# Side-chain replacements in a nanobody against a GIY-YIG nuclease family protein

The starting design was a nanobody (VHH) with no reliably predicted way of sitting on its target, a GIY-YIG nuclease family protein from Fulvivirga sedimenti.

Target sequence: MTGFFHVYILKCYDGIYYVGRTNDLYRRIKKHNNGEVEYTQSRRPVRMIYYCSFENQFLAIQFEKYLKSGSGRAFMKRHLI

Starting nanobody: QVQLQESGGGLVQAGGSLRLSCAASRSISSFNFMNWYRQPPGMQRELVATIMDGGGTTYADSVKGRFTISRDRARNTVYLQMNSLKPEDTGVYYCNAVRFSLSRGRVNEYWGQGTQVTVSS

This is the structural model for those sequences.
């Protein structure tokens, strides 16, 4: 989506969650399932189970960093997954 | 509703220090993270510092080592300690709080009114 920055959560086949950021959700999920992203290549198929979109790229970057932090992972497990 | 009130701005000479405060009308533990932004004269608002609910902090490169964001949960207040101030730090400083809604794709942002910081040569 033009002008938006997305933060997303994938659930991998092995049950591991992956947090990412992109400006094109459809292209990014396709890359993951085509094996073009090293971290998720061996964990395919992946499903996008959550995303949120920001017009402000700083908020998107902050939210991604948050979800990768200890308190953010706890928040993610409690509320988003 | 959430209200944020900044204070502590003013005029200071280069090399000096100021401490900004942002008092929240609700517990700051209810926010996922809080930010300080600044808007220099004639420029766009820019992110200065972030504190996450777990205590992690991040800073813009231009203020690293000089500014410190902190909080006092008992007083529902977030602070920005600004040291070694430069004329380039002049601008209106805004407090911002973010709470993620359970509704998909939605976030709640709250903004203060801003406090002026002027650093003279």
């Amino acid at each position: 989506m033009t002008g938006f920055f997305h933060v997303y959560i994938l659930k991998c086949y092995d049950g591991i969650y992956y947090v990412g950021r992109t400006n094109d959700l459809y292209r990014r999920i396709k890359k993951h399932n085509n094996g073009e992203v090293e971290y998720t290549q061996s964990r395919r198929p992946v499903r996008m189970i959550y995303y949120c979109s920001f017009e402000n790229q700083f908020l998107a970057i902050q939210f991604e960093k948050y979800l990768k932090s200890g308190s953010g992972r706890a928040f993610m497990k409690r509320h988003l997954i | 509703q959430v209200q944020l009130q900044e204070s502590g701005g003013g005029l200071v000479q280069a090399g000096g220090s100021l401490r900004l405060s942002c008092a929240a009308s609700r517990s700051i533990s209810s926010f996922n993270f809080m930010n300080w932004y600044r808007q220099p004269p004639g420029m766009q608002r820019e992110l200065v510092a972030t504190i996450m609910d777990g205590g992690g902090t991040t800073y813009a490169d231009s203020v690293k080592g000089r500014f410190t964001i902190s909080r006092d949960r008992a007083r529902n207040t977030v602070y920005l300690q600004m040291n070694s101030l430069k004329p380039e730090d002049t601008g209106v400083y805004y407090c911002n709080a973010v709470r993620f809604s359970l509704s998909r794709g939605r976030v709640n942002e709250y903004w203060g009114q801003g406090t002026q910081v002027t650093v003279s040569s």

All statements about binding rest on scoring the interfaces of predicted structures, so structures and outcomes alike were computed, not measured. Each variant was compared with the working design, the best up to that point. Residues are numbered sequentially along each chain, not by an antibody scheme.

## 1. Positions 33 and 35

The affinity predicted for F to A at position 33 with N to K at position 35 trailed that of the starting design. These CDR1 replacements removed an aromatic ring and added a positive charge. Neither design docked convincingly, so contacts could not explain the difference.

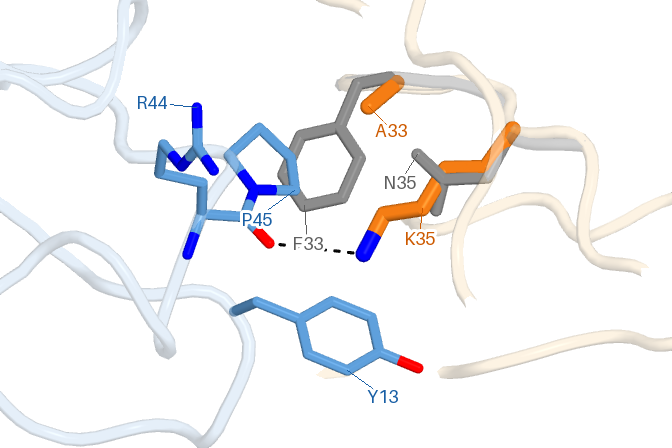
F to A at 33 and N to K at 35 near target Y13, R44 and P45, with the old binder laid onto the new pose (old side chains gray, new orange, target residues blue). The close-ups each come from a single predicted structure, whose polar contacts are dashed; the text follows the consensus of the predictions, so the two can differ.

## 2. Position 35

With N to W at position 35, binding was likely to be poorer. A small amide in CDR1 became a bulky indole, but the nanobody's placement remained too uncertain to say what the ring met.

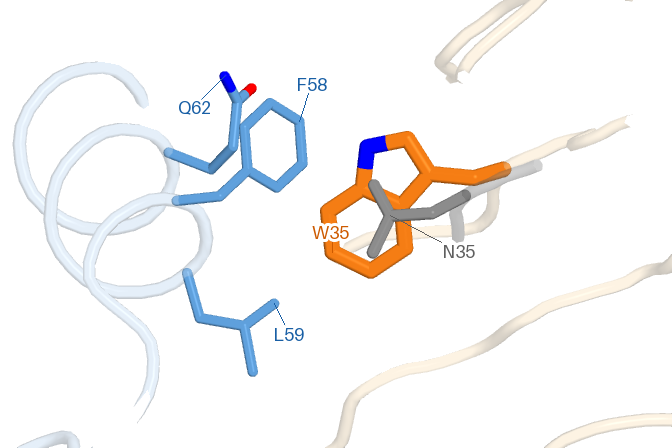
N to W at 35, with target F58, L59 and Q62.

## 3. Positions 32 and 53

With N to S at position 32 and D to E at position 53 in place, modelled binding was weaker than for the starting design. Shortening a polar CDR1 side chain and lengthening an acidic one in CDR2 produced no dependable interface.

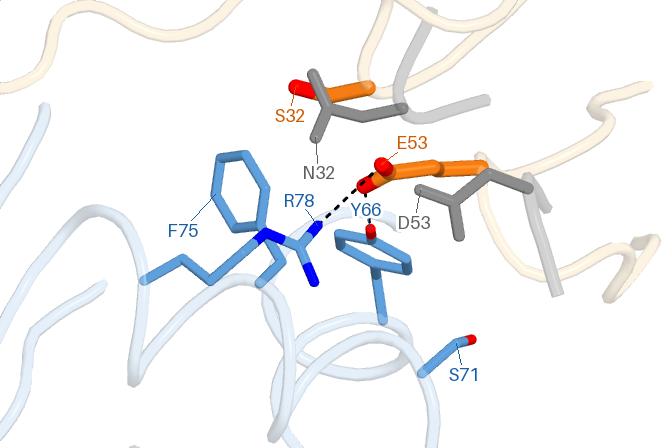
N to S at 32 and D to E at 53, with target Y66, S71, F75 and R78.

## 4. Positions 50 and 109

On this prediction, T to V at position 50 with E to Y at position 109 would make binding weaker. CDR2 lost a hydroxyl, and CDR3 traded a charge for a ring. The binding mode stayed unresolved, as did the cause.

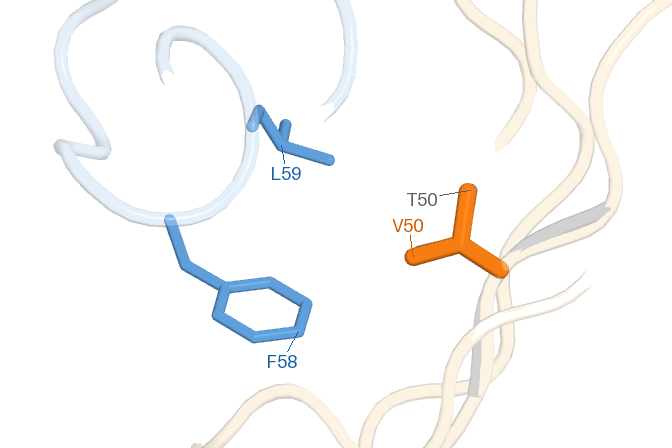
T to V at 50 near target F58 and L59, with the old binder laid onto the new pose.

## 5. Position 54

The computed affinity conferred by G to A at position 54 fell below that of the starting design. An added methyl group restricts the backbone, but no trustworthy model showed whether that mattered in CDR2.

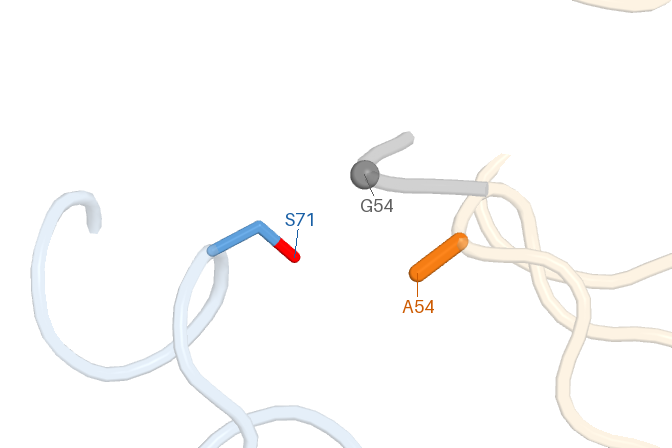
G to A at 54, with target S71.

## 6. Positions 100 and 109

If F to R at position 100 and E to Y at position 109 were made, binding was expected to be poorer. CDR3 became more positively charged, and the nanobody still found no definite site. The starting design remained the working design.

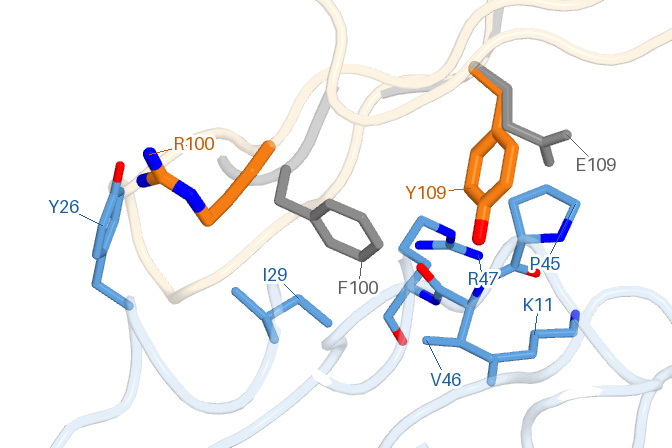
F to R at 100 and E to Y at 109 near target K11, Y26, I29, P45, V46 and R47, with the old binder laid onto the new pose.

## 7. Positions 102 and 106

With L to P at position 102 and R to M at position 106 in place, predicted binding was stronger than for the starting design. A credible pose appeared, with the nanobody's P102 against target F75 and H79, while its M106 made no consistent contact.

Proline stiffens a loop and offers a nonpolar ring that suits aromatic partners, which may have helped settle CDR3. The credit could not be divided between the replacements, and both were carried forward.

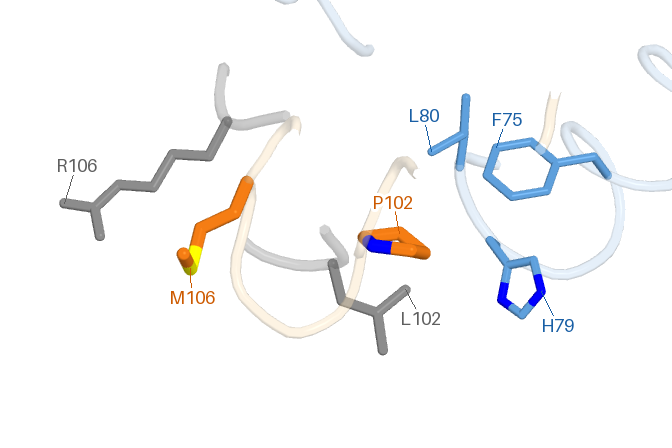
L to P at 102 and R to M at 106, with target F75, H79 and L80.

## 8. Positions 33 and 100

On this prediction, F to R at position 33 with F to P at position 100 would make binding far weaker. The nanobody's F33 had rested against target L59, Q62 and Y66, and its F100 against target F63 and F75. Without these rings, the pose became unreliable. This largely hydrophobic surface probably needed at least one of them.

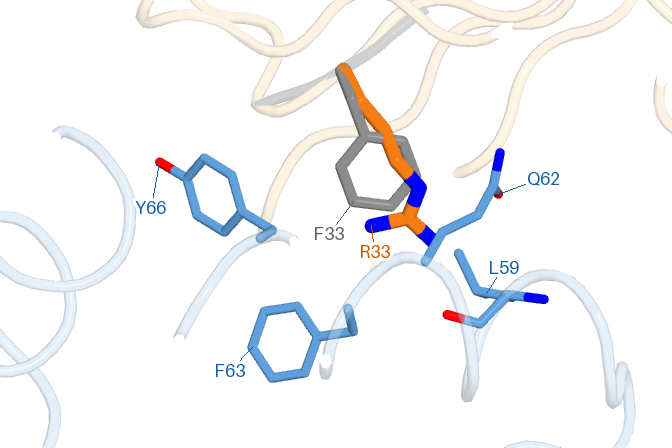
F to R at 33 near target L59, Q62, F63 and Y66, with the variant laid onto the earlier design's pose.

## 9. Position 50

The predicted affinity conferred by T to S at position 50 far exceeded that of the working design. Both side chains hydrogen-bonded to target Q62, but contacts shifted around this CDR2 site. The nanobody's F33 left target Y66 and met K65, while its F100 gained target Q62 and Y66. Hydrogen bonds from the nanobody's N32 and D53 to target Y66 disappeared.

Serine keeps threonine's hydroxyl without its methyl group, which perhaps let the nanobody seat differently against the helix. S50 joined the working design.

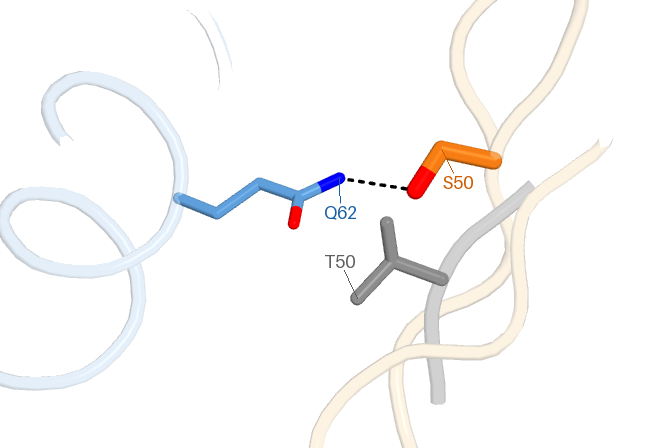
T to S at 50, with target Q62.

## 10. Positions 50 and 106

If S to T at position 50 and M to R at position 106 were made, binding was likely to be poorer. The nanobody's M106 had by now settled against target F63 and F75, whereas arginine found no lasting partner, plausibly because its charge suited that patch less well.

T50 kept the hydrogen bond to target Q62, and the earlier contacts of the nanobody's N32, F33 and D53 with target Y66 returned. However, F33 lost target K65, and framework residues Y37 and L47 lost target F58. Both reversions were discarded.

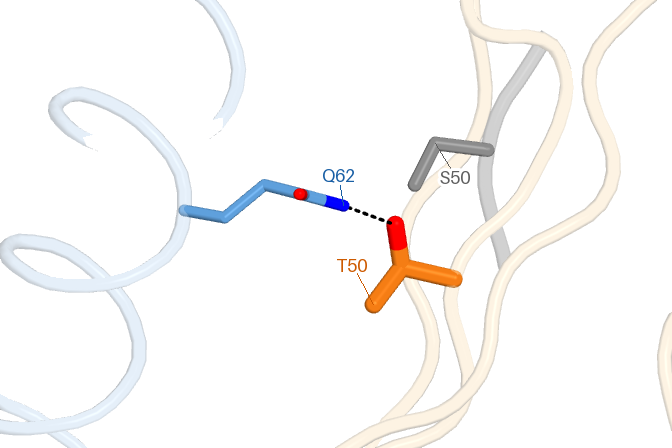
S to T at 50, with target Q62.

## 11. Position 98

With V to I at position 98 in place, modelled binding was weaker than for the working design. Either CDR3 side chain lay against target L59, so the contacts did not explain the decline. There may have been little room for an extra carbon.

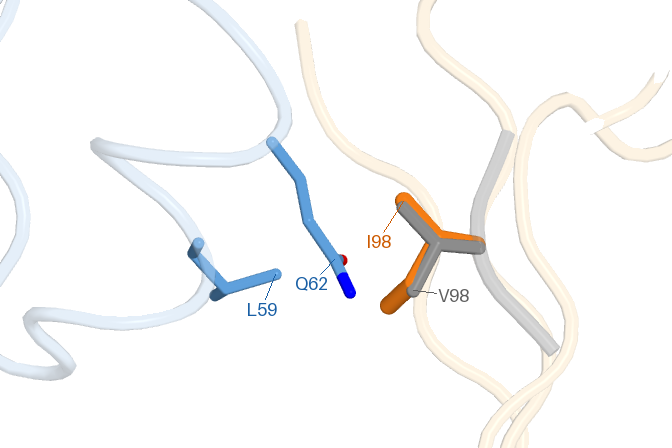
V to I at 98, with target L59 and Q62.

## 12. Positions 32 and 54

On this prediction, N to H at position 32 with G to D at position 54 would make binding stronger. The nanobody's N32 had only leaned against target Y66. Histidine, both aromatic and polar, kept that packing and added a hydrogen bond.

Position 54 had no regular target contact before or after. H32 therefore offered the more visible explanation, although its effect was not isolated. Both replacements entered the working design.

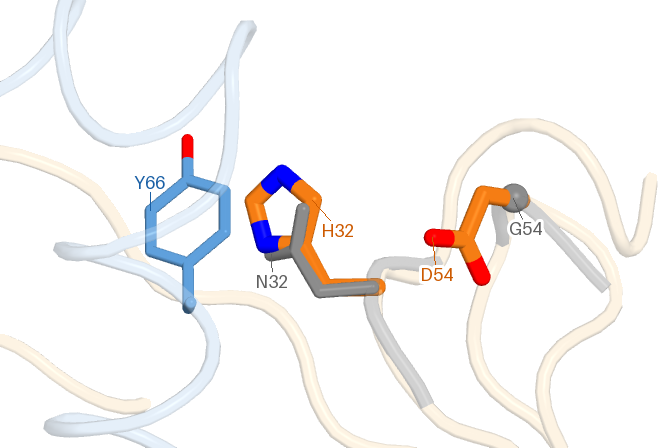
N to H at 32 and G to D at 54, with target Y66.

## 13. Positions 102 and 103

The affinity computed for P to L at position 102 with S to R at position 103 trailed that of the working design. Leucine still met target F75 and H79, and neither residue at 103 reliably touched the target. Elsewhere, the nanobody's H32 lost its hydrogen bond to target Y66, suggesting that changes in CDR3 could disturb CDR1.

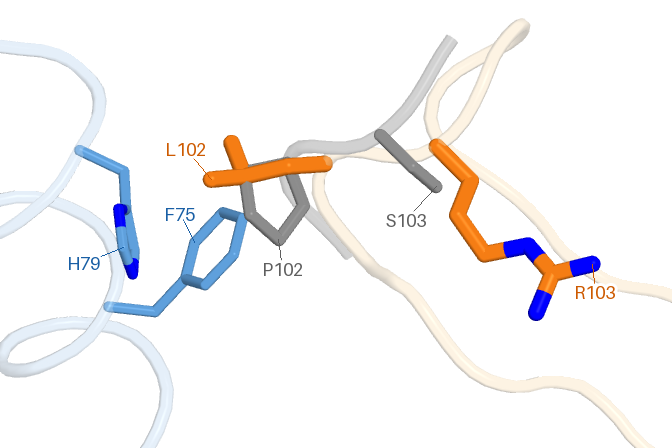
P to L at 102 and S to R at 103, with target F75 and H79.

## 14. Positions 102 and 105

With P to L at position 102 and G to P at position 105, binding was expected to be much poorer. Leucine again kept target F75 and H79, and position 105 remained without a persistent contact. The nanobody's M106 lost target F75 and gained C52, and its Y37 lost a hydrogen bond to target N56.

Proline cannot adopt many of glycine's backbone angles, so it may have reshaped CDR3, though the leucine could also have contributed.

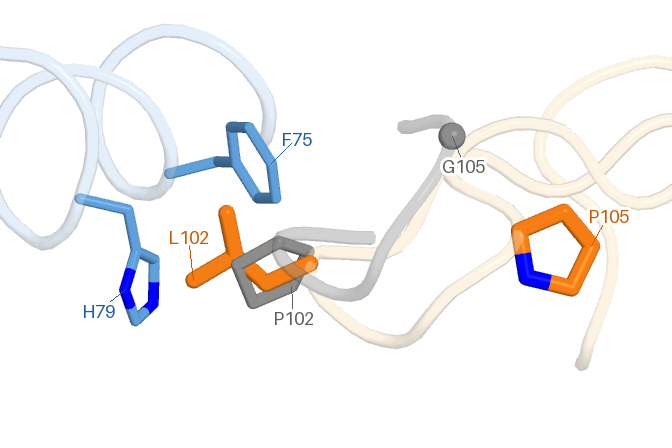
P to L at 102 and G to P at 105, with target F75 and H79.

## 15. Positions 32 and 50

With H to N at position 32 and S to T at position 50 in place, predicted binding was far weaker than for the working design. N32 packed against target Y66 without histidine's hydrogen bond, and T50 only grazed target Q62. The nanobody's F33 regained target Y66 while its M52 lost it. Giving up both polar anchors probably mattered, and the retained D54 did not make up for it.

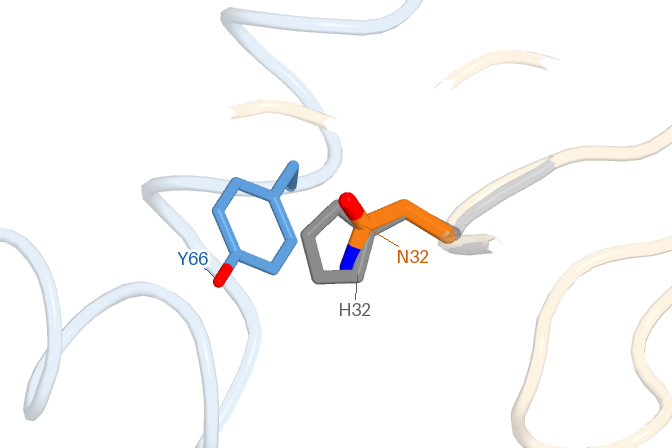
H to N at 32, with target Y66.

## 16. Position 107

On this prediction, V to I at position 107 would make binding much weaker. Valine had touched target F54 and L59, whereas isoleucine kept only F54. The nanobody's P102 also lost target F75. A larger side chain making fewer contacts suggests that it pushed CDR3 out of a close fit.

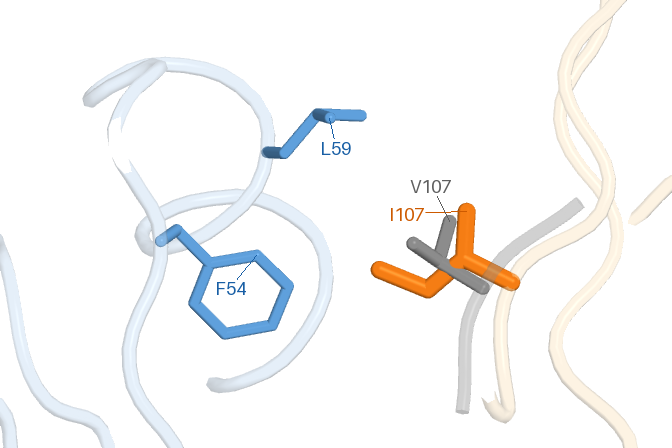
V to I at 107, with target F54 and L59.

## 17. Position 35

The predicted affinity conferred by N to K at position 35 fell far short of that of the working design. The nanobody's N35 had hydrogen-bonded to target Q62, and with lysine no convincing pose remained. A long, charged side chain probably could not fit where the short, neutral amide had.

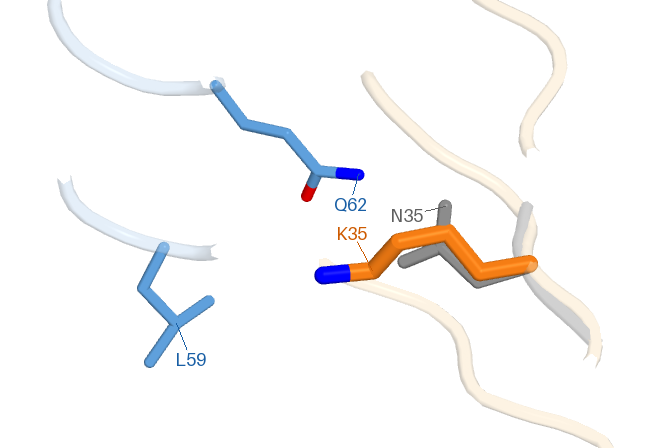
N to K at 35 near target L59 and Q62, with the variant laid onto the earlier design's pose.

## What the target wants from a binder

Variant 12 was the best design overall. It carried N to H at position 32, T to S at 50, G to D at 54, L to P at 102 and R to M at 106. Its predicted binding was far better than the starting design's, although the modelled interface was only moderately confident.

Final nanobody: QVQLQESGGGLVQAGGSLRLSCAASRSISSFHFMNWYRQPPGMQRELVASIMDDGGTTYADSVKGRFTISRDRARNTVYLQMNSLKPEDTGVYYCNAVRFSPSRGMVNEYWGQGTQVTVSS

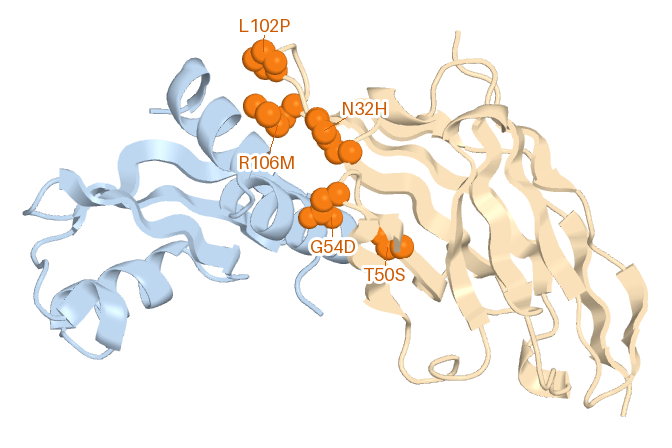
The whole final complex, with the target pale blue, the binder pale orange and side chains that differ from the start as orange spheres.

The predictions favored a broad nonpolar contact with a few polar anchors. Along the target helix running through F58 to Y66, they favored short, neutral hydrogen-bonding side chains facing Q62, namely the nanobody's N35 and S50, and a polar ring, H32, facing Y66. The nanobody's F33 and M52 packed beside target K65. Its framework Y37 and L47 covered target F58, with Y37 also bonding to N56 in a target loop.

In CDR3, the favored design placed an aromatic F100 against target F54, Q62, F63 and Y66, a compact P102 against target F75 and H79, and a flexible, nonpolar M106 against target F63 and F75. The nanobody's V98, V107 and E109 surrounded target L59, where valine was preferred to isoleucine at both 98 and 107.

Single replacements argued against extra bulk at nanobody positions 50, 98 and 107, and against lysine at 35. Less certainly, because the changes came in pairs, the predictions disfavored removing the rings at 33 and 100, leucine at 102, proline at 105 and arginine at 106.